# Design review: a nanobody against a DUF1801 protein

The starting design was a 112-residue nanobody (VHH) set against a DUF1801 domain-containing protein from the Bacteroidota/Chlorobiota group.

Starting design: EVQLVESGGGLVQAGGSLRLSCVASGISLEDGIVAWYRQPPGNERDWVATIVGEIENYADSVKGRFTVSRDNAKNTLYLQMNSLEPEDTATYYCWDEQHDIWGQGTLVTVSS

Target: MNYSKAVSDYINFAPSDQFEILETLRKLIHTNVKNVSEAIKWNMPVFSNPKNFCYLQSTKNHVTLGFYNPERINDSANLLEGTGKVMKHVKIKSKDEINTELFSKWLKIVSS

Co-folded model of the target and the binder:
């Protein structure tokens, strides 16, 4: 996996209860999307192939996994938050909230 | 006919405040990535602040002093700049990530 030091540093400075969430999501992104580039943009991890397709953000109370082009996602469980068509996100407060199968499908859709 | 127009720049004493506006036409600023950048005289354009969905991110040099906000009803991005320092002197630009479009810029001069 082609990890950048800047994103690793971001994750290492995150609250300790968010480290495993961020590392799990980062691994999921690289596993499900071919030739992923990652960088810190706007003080957050942004993932590209070659266009930006998702981002991670550590906040005080949760981790955000954000998606570009969410209109392509079939969100039958209504998990995506946000009112617009350009970006939507999920908020993750613990590792057990990571739906690996669902998020893998979504990552493949928004990166293609 | 897609356009971003910045305003609110001017001359201000160190310690003062200014509020910049960026009005968009032909595109919507709602829930996308929109940002402020600045170009100090003789220097490269530097990132200042971004709204990603509902989340605000700031360059370290402006944290606690600047506040970015968006008024979707007015299709306007704002930058509230407090506790201005001479090092904040720059032309400030509004940027929309989705369309990769910049405004013309508004000059802020902070005198010591």
């Amino acid at each position: 996996m082609n990890y950048s030091k800047a994103v690793s540093d971001y994750i290492n400075f995150a609250p300790s209860d968010q480290f495993e969430i961020l590392e799990t999501l980062r691994k999921l992104i690289h596993t499900n999307v071919k030739n992923v580039s990652e960088a810190i943009k706007w003080n957050m991890p942004v993932f590209s192939n070659p266009k930006n397709f998702c981002y991670l953000q550590s906040t005080k109370n949760h981790v955000t996994l954000g998606f570009y082009n969410p209109e392509r996602i079939n969100d039958s469980a209504n998990l995506l938050e946000g009112t617009g068509k350009v970006m939507k996100h999920v908020k993750i407060k613990s590792k057990d909230e990571i739906n690996t199968e669902l998020f893998s499908k979504w990552l493949k859709i928004v990166s293609s | 006919e897609v356009q971003l127009v910045e305003s609110g720049g001017g001359l201000v004493q160190a310690g003062g405040s200014l509020r910049l506006s960026c009005v968009a036409s032909g595109i919507s600023l709602e829930d996308g990535i929109v940002a402020w950048y600045r170009q100090p005289p003789g220097n490269e354009r530097d990132w200042v602040a971004t709204i990603v969905g509902e989340i605000e991110n700031y360059a370290d040099s402006v944290k606690g002093r600047f506040t970015v906000s968006r008024d979707n009803a007015k299709n306007t991005l704002y930058l509230q700049m407090n506790s201005l320092e001479p090092e904040d002197t720059a032309t400030y630009y509004c940027w929309d990530e989705q369309h990769d479009i910049w405004g013309q810029g508004t000059l802020v001069t902070v005198s010591s």

Every structure and outcome here was computed, and none was measured. Numbering is sequential along each chain, not by an antibody scheme.

The binder surrounded target W42 with I33, W47, T50, N57, W95 and E97, while its framework Y37 hydrogen-bonded to it. In CDR2, V52 lay against target M44 and Y55, I55 met target Q57, and Y58's backbone bonded to target N43. Binder D31 in CDR1 and Q98 in CDR3 touched the target loop at G84 and V86, respectively. Each design was built on and compared with the incumbent, the best so far.

## D31L

D31L weakened predicted affinity. In CDR1, the aspartate had rested on target G84; leucine lay against K85 and made a backbone-to-backbone hydrogen bond with V86. Binder E54 also reached target H89, while binder N57 stopped packing on target W42. The contacts did not clearly explain the decline, and D31 stayed.

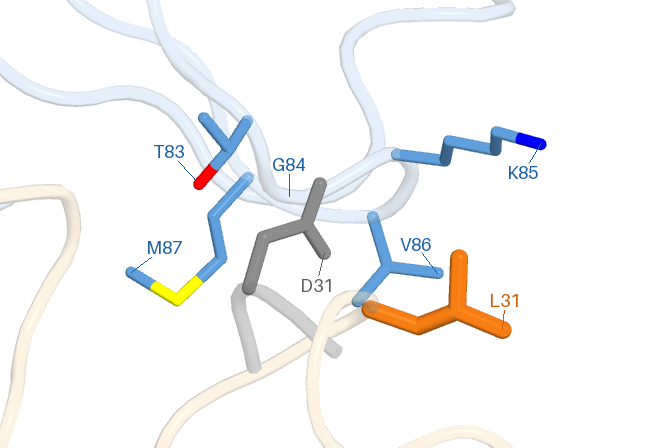
D31L beside target G84, K85 and V86, with the old side chain gray, the new one orange and target residues blue. The close-ups each come from a single predicted structure, whose polar contacts are dashed; only those that persist from model to model count as bonds in the text.

## E97M

After E97M, the binder was predicted to hold the target far more loosely than the incumbent did. This CDR3 glutamate had packed against target W42 and Y68 and hydrogen-bonded to N52 and Y68. The mutant could not be placed reliably, plausibly because methionine cannot replace a carboxylate's hydrogen bonds.

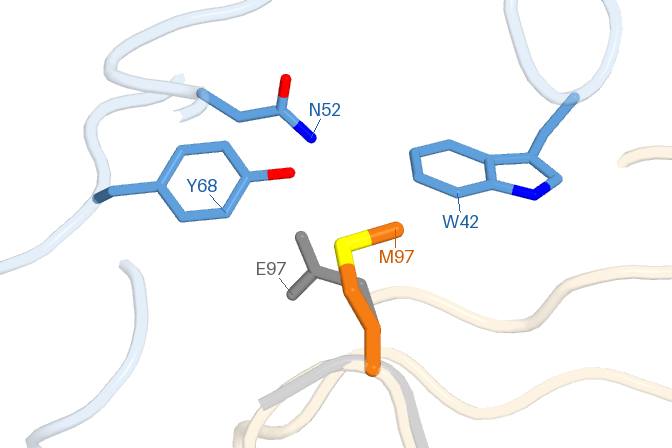
E97M overlaid on the earlier pose, with target W42, N52 and Y68.

## D31S

With D31S, computed affinity held about level. Serine kept the contact with target G84 and added V86, suggesting that a small polar residue was tolerable here. The starting design remained the incumbent.

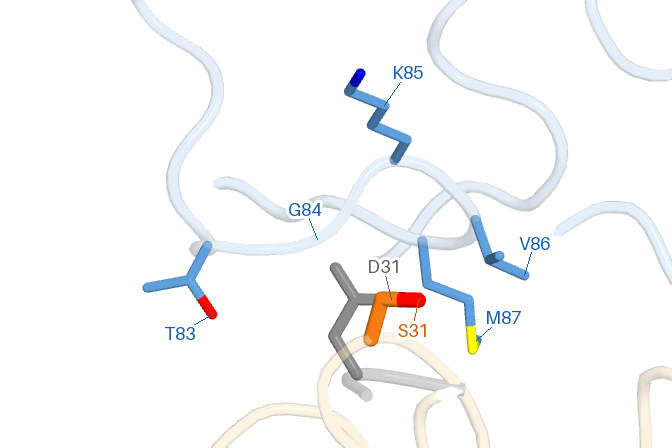
D31S near target G84 and V86.

## I55Y

I55Y was expected to strengthen binding, and became the incumbent. Isoleucine in CDR2 had touched only target Q57. Tyrosine extended across Q57, T59, H62 and T64, hydrogen-bonding to H62 and T64. A broad ring tipped with a hydroxyl apparently suited this polar surface, outweighing binder N57's lost packing on target W42.

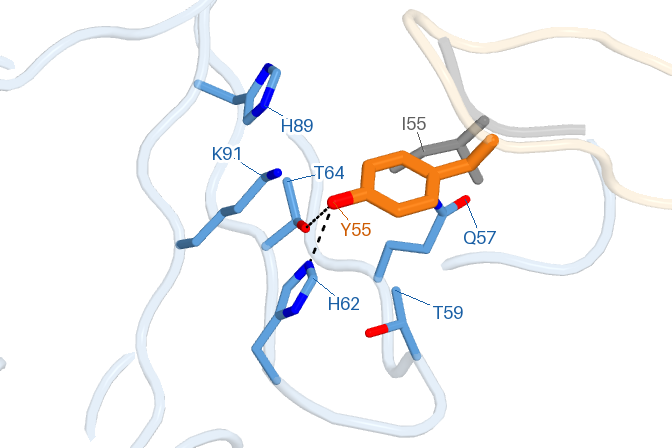
I55Y with target Q57, T59, H62 and T64.

## Y58R

I'd call Y58R a predicted loss for binding. This CDR2 position bonded to target N43 through its backbone, and arginine preserved that bond. Binder Y55 lost its packing and hydrogen bond with target T64, but nothing at position 58 itself accounted for the result.

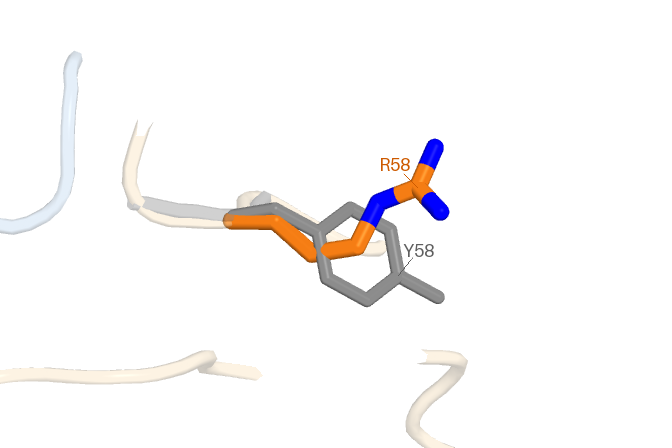
Y58R, with no target residue close enough to draw.

## Q98S

Q98S left predicted affinity about as it was and was not adopted. Glutamine in CDR3 had leaned on target V86, which the shorter serine only grazed, so that contact probably contributed little. Binder Y55 again let go of target T64, suggesting that this loss alone need not be costly.

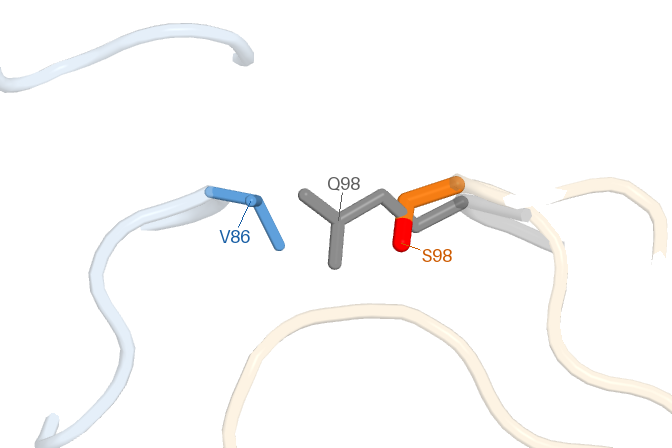
Q98S beside target V86.

## T50M

After T50M, the modelled grip was about as tight as the incumbent's. Threonine and methionine both lay against target W42 from CDR2. Binder V52 traded target M44 for M87, and binder Y55 stopped packing on target T64. The longer side chain seemed to fit without adding anything, so T50 stayed.

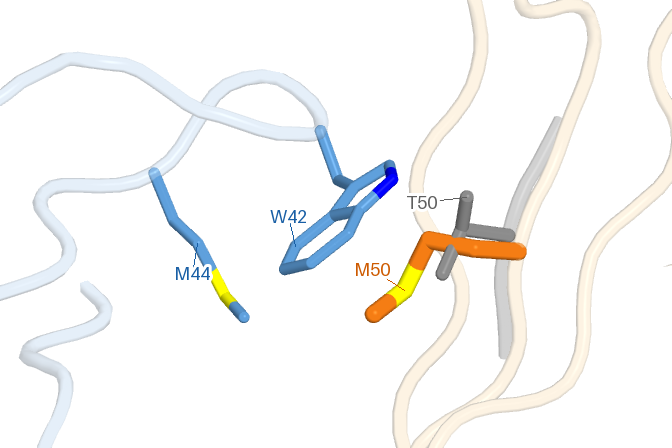
T50M near target W42 and M44.

## Q98M

As a result of Q98M, predicted affinity decreased. Methionine touched target V86 as glutamine had, and binder Y55 lost target T64 as it had with Q98S. The contacts left the decline unexplained, though a polar residue may suit this position better.

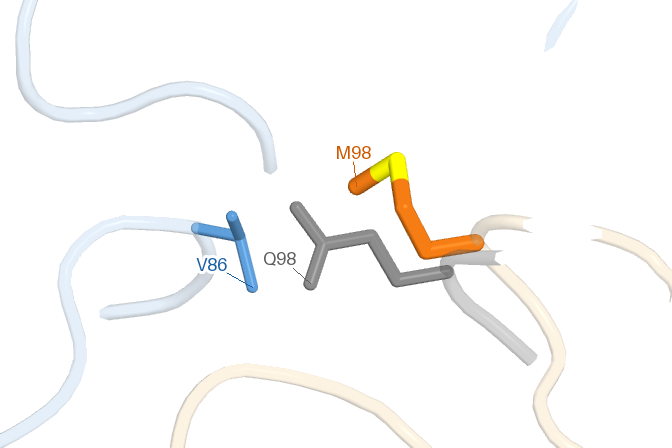
Q98M beside target V86.

## E54S

With E54S applied, binding was expected to weaken sharply. In the incumbent, this CDR2 glutamate formed a salt bridge with target K91. Serine, short and uncharged, made no lasting contact, and binder Y55 also lost target T64. The missing charge pair was the likeliest cause.

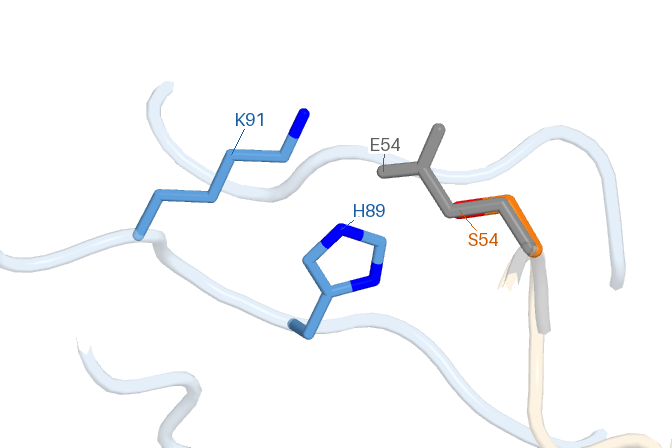
E54S with target H89 and K91.

## D31Y

I'd rate D31Y a large predicted loss. The incumbent's aspartate sat against target G84 and V86 and hydrogen-bonded to the K85 backbone. Tyrosine lay on T83 and G84 instead, giving up that bond and V86, while binder Y55 lost target T64. The ring was probably too bulky to nestle against this loop.

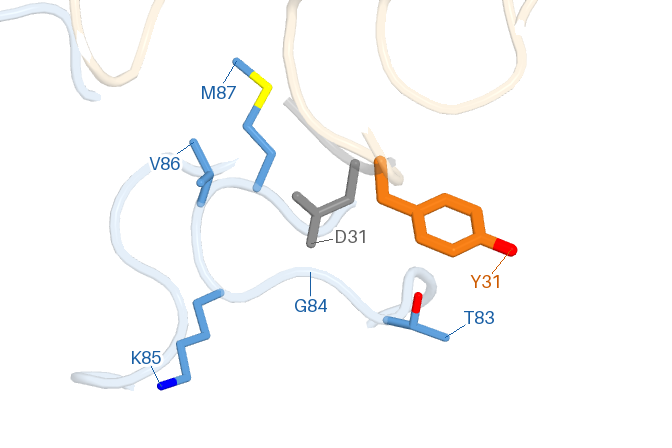
D31Y along target T83 to M87.

## Y58W

Y58W lowered computed affinity. The backbone bond to target N43 survived, and binder Y55 again lost target T64. Neither arginine nor another aromatic had matched tyrosine at binder position 58, for reasons the contacts did not reveal.

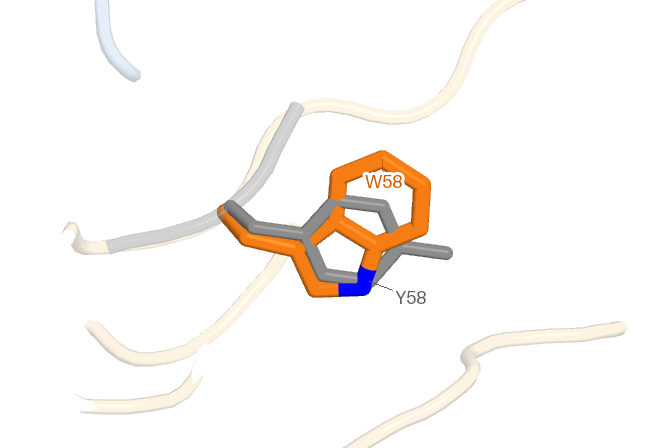
Y58W, with no target residue near enough to show.

## N57Y

After N57Y, the predicted hold was far looser than the incumbent's. The CDR2 asparagine had hydrogen-bonded to the backbone of target W42 and to target Q57. Tyrosine yielded no dependable model of the complex, probably because a large ring could not fit where a compact amide had bridged those residues.

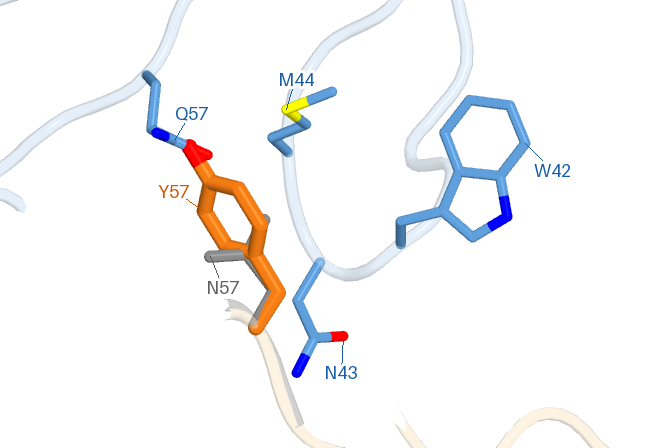
N57Y overlaid on the earlier pose, with target W42, N43, M44 and Q57.

## D31N

With D31N, predicted affinity fell. Asparagine only brushed target G84 through M87, without the bond to the K85 backbone, and binder Y55 lost target T64. Since the size was nearly unchanged, the carboxylate may have been the better partner for this loop. Charge was not clearly required, however, as serine had been tolerated in the starting design.

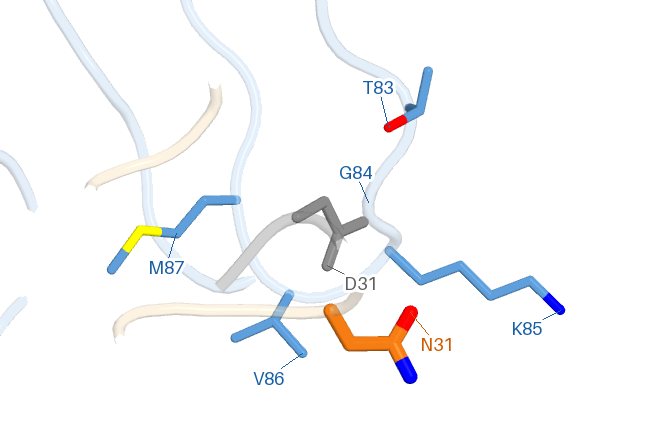
D31N along target G84 to M87.

## G32Q + T50I + V52A + E97R

With G32Q + T50I + V52A + E97R applied, binding was expected to weaken greatly, and no trustworthy pose emerged. Binder G32 had skimmed target V86 and M87, T50 had met target W42, and V52 had rested on target M44 and Y55. Reversing the charge of binder E97, the partner of target N52 and Y68, was a plausible cause given E97M, but no mutation was isolated.

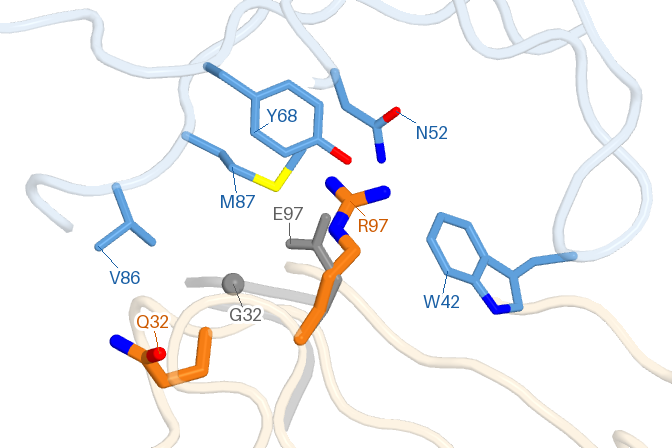
E97R and G32Q overlaid on the earlier pose, with target W42, N52, Y68, V86 and M87.

## G53D

I'd call G53D a predicted win, and it joined I55Y in the incumbent. The CDR2 glycine had made no persistent contact. Aspartate hydrogen-bonded to target H89, and neighbouring binder V52 gained packing on target M87. The carboxylate apparently supplied a partner for the histidine where there had been no side chain.

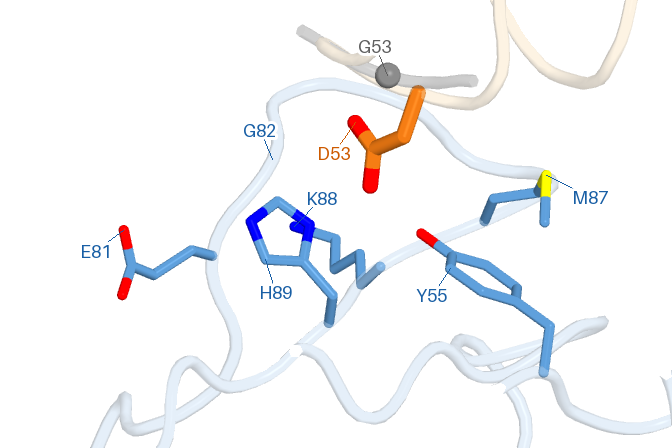
G53D near target M87, K88 and H89.

## D31L + E54L + N57S + Y58K

D31L + E54L + N57S + Y58K greatly weakened predicted affinity, leaving the binder's placement uncertain. The replaced residues had tied the binder to target K85 and V86 (D31), H89 and K91 (E54), W42 and Q57 (N57), and N43 (Y58). Leucine could make neither aspartate's side-chain hydrogen bond nor glutamate's salt bridge. Every one of these positions had already proved sensitive, so blame could not be assigned.

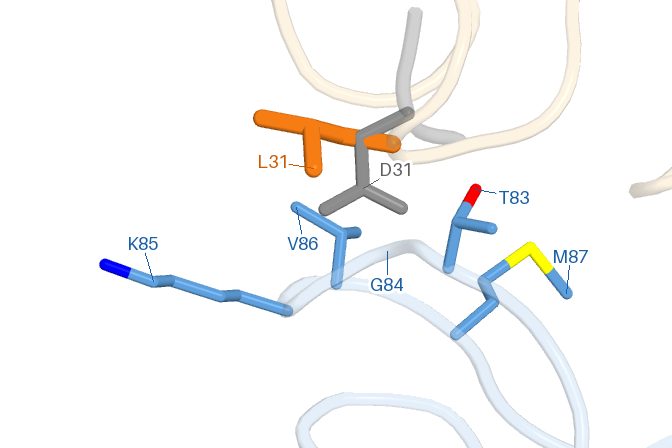
D31L along target T83 to M87.

## E30L + I33V + V52I + D53E

After E30L + I33V + V52I + D53E, the binder was predicted to hold more tightly than the incumbent, and the whole set was carried forward. In CDR1, position 30 had no stable target contact before or after, and V33 kept isoleucine's contacts with target W42 and M87. In CDR2, I52 kept valine's contacts with target M44, Y55 and M87.

The longer E53 retained the bond to target H89, added one to target Y55, and packed along M87, K88 and H89. Binder E54 stopped packing on target H89. Glutamate's extra reach was an attractive explanation, but the gain belonged to the combination.

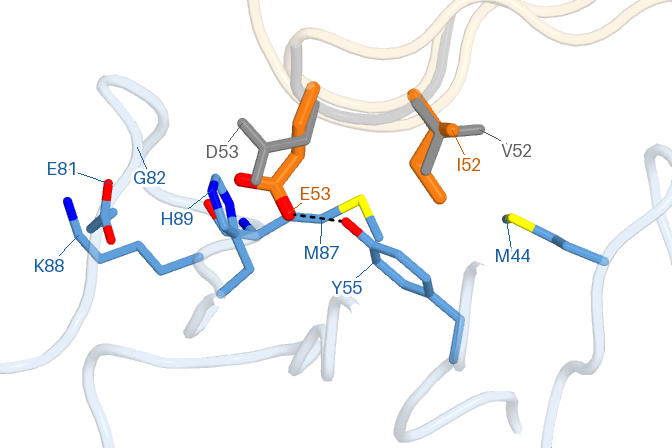
D53E and V52I with target M44, Y55, M87, K88 and H89.

## E97S

As a result of E97S, computed affinity dropped steeply. Serine kept none of glutamate's contacts with target W42, N52 and Y68, and binder D31 lost a hydrogen bond to the target V86 backbone. Together with E97M, this suggested that the site needed both length and a hydrogen-bond-accepting tip.

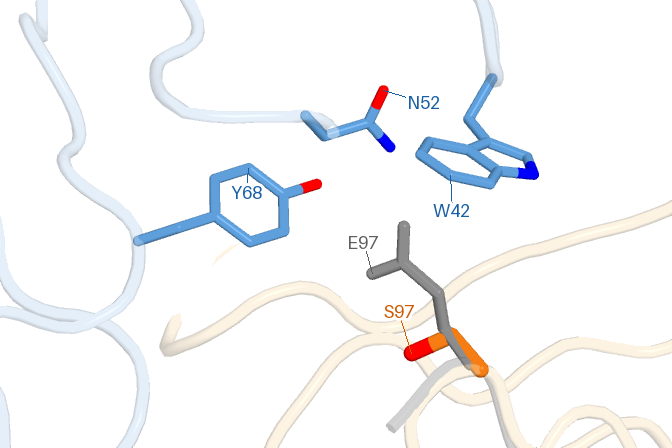
E97S with target W42, N52 and Y68.

## Y55E

With binder Y55E applied, binding was expected to weaken, so tyrosine stayed. Glutamate touched only target Q57, as isoleucine once had, giving up the packing on T59 and T64 and the hydrogen bonds to H62 and T64. Polarity alone seemed insufficient without the ring's breadth and reach.

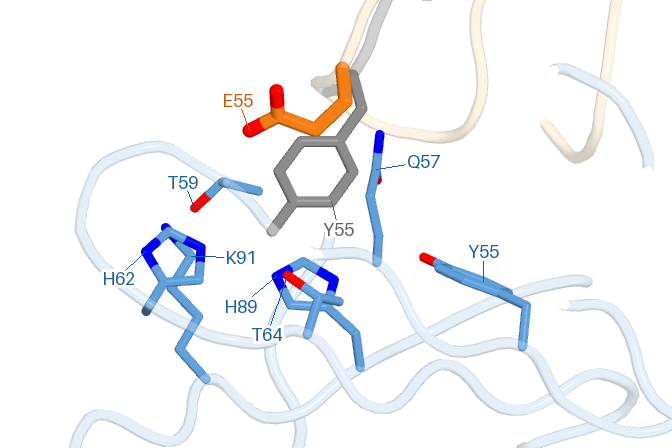
Binder Y55E with target Q57, T59, H62 and T64.

## The final design

The best design carried E30L + I33V + V52I + G53E + I55Y relative to the start. Its predicted binding was far better, and its interface was modelled with confidence.

Final design: EVQLVESGGGLVQAGGSLRLSCVASGISLLDGVVAWYRQPPGNERDWVATIIEEYENYADSVKGRFTVSRDNAKNTLYLQMNSLEPEDTATYYCWDEQHDIWGQGTLVTVSS

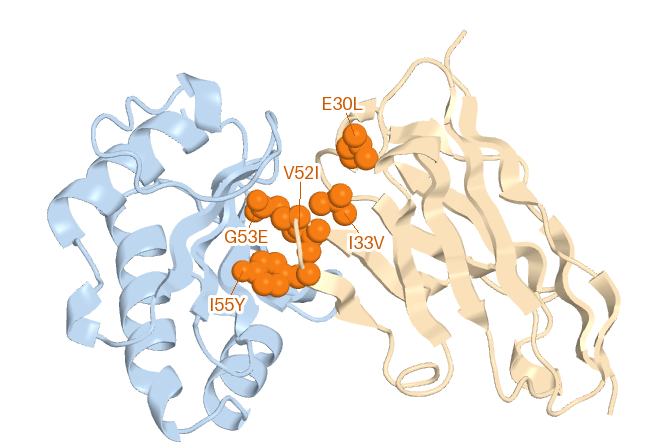
The final complex, with the target pale blue, the binder pale orange and side chains that differ from the start as orange spheres.

## What the target wants

The predictions favored keeping target W42 enclosed by binder V33, Y37, W47, T50, W95 and E97, with an aliphatic residue at binder 52 against target M44, Y55 and M87. The framework contacts and W95 were never varied.

Around that core, they favored specific polar partners. Binder E97 served target N52 and Y68, E54 paired with target K91, and the compact N57 linked target Q57 to the W42 backbone. Binder 53 suited an acid directed at target H89, with glutamate tested only in combination. Binder 55 suited tyrosine, spanning target Q57 to T64. Aspartate was the best-supported choice at binder 31, against the target's G84 to V86 loop, and tyrosine at binder 58.

The predictions argued against removing the acids at binder 54 and 97, adding bulk at 31 or 57, and using asparagine at 31 or methionine at 98. Serine at 31 or 98 and methionine at 50 were tolerated without a predicted gain.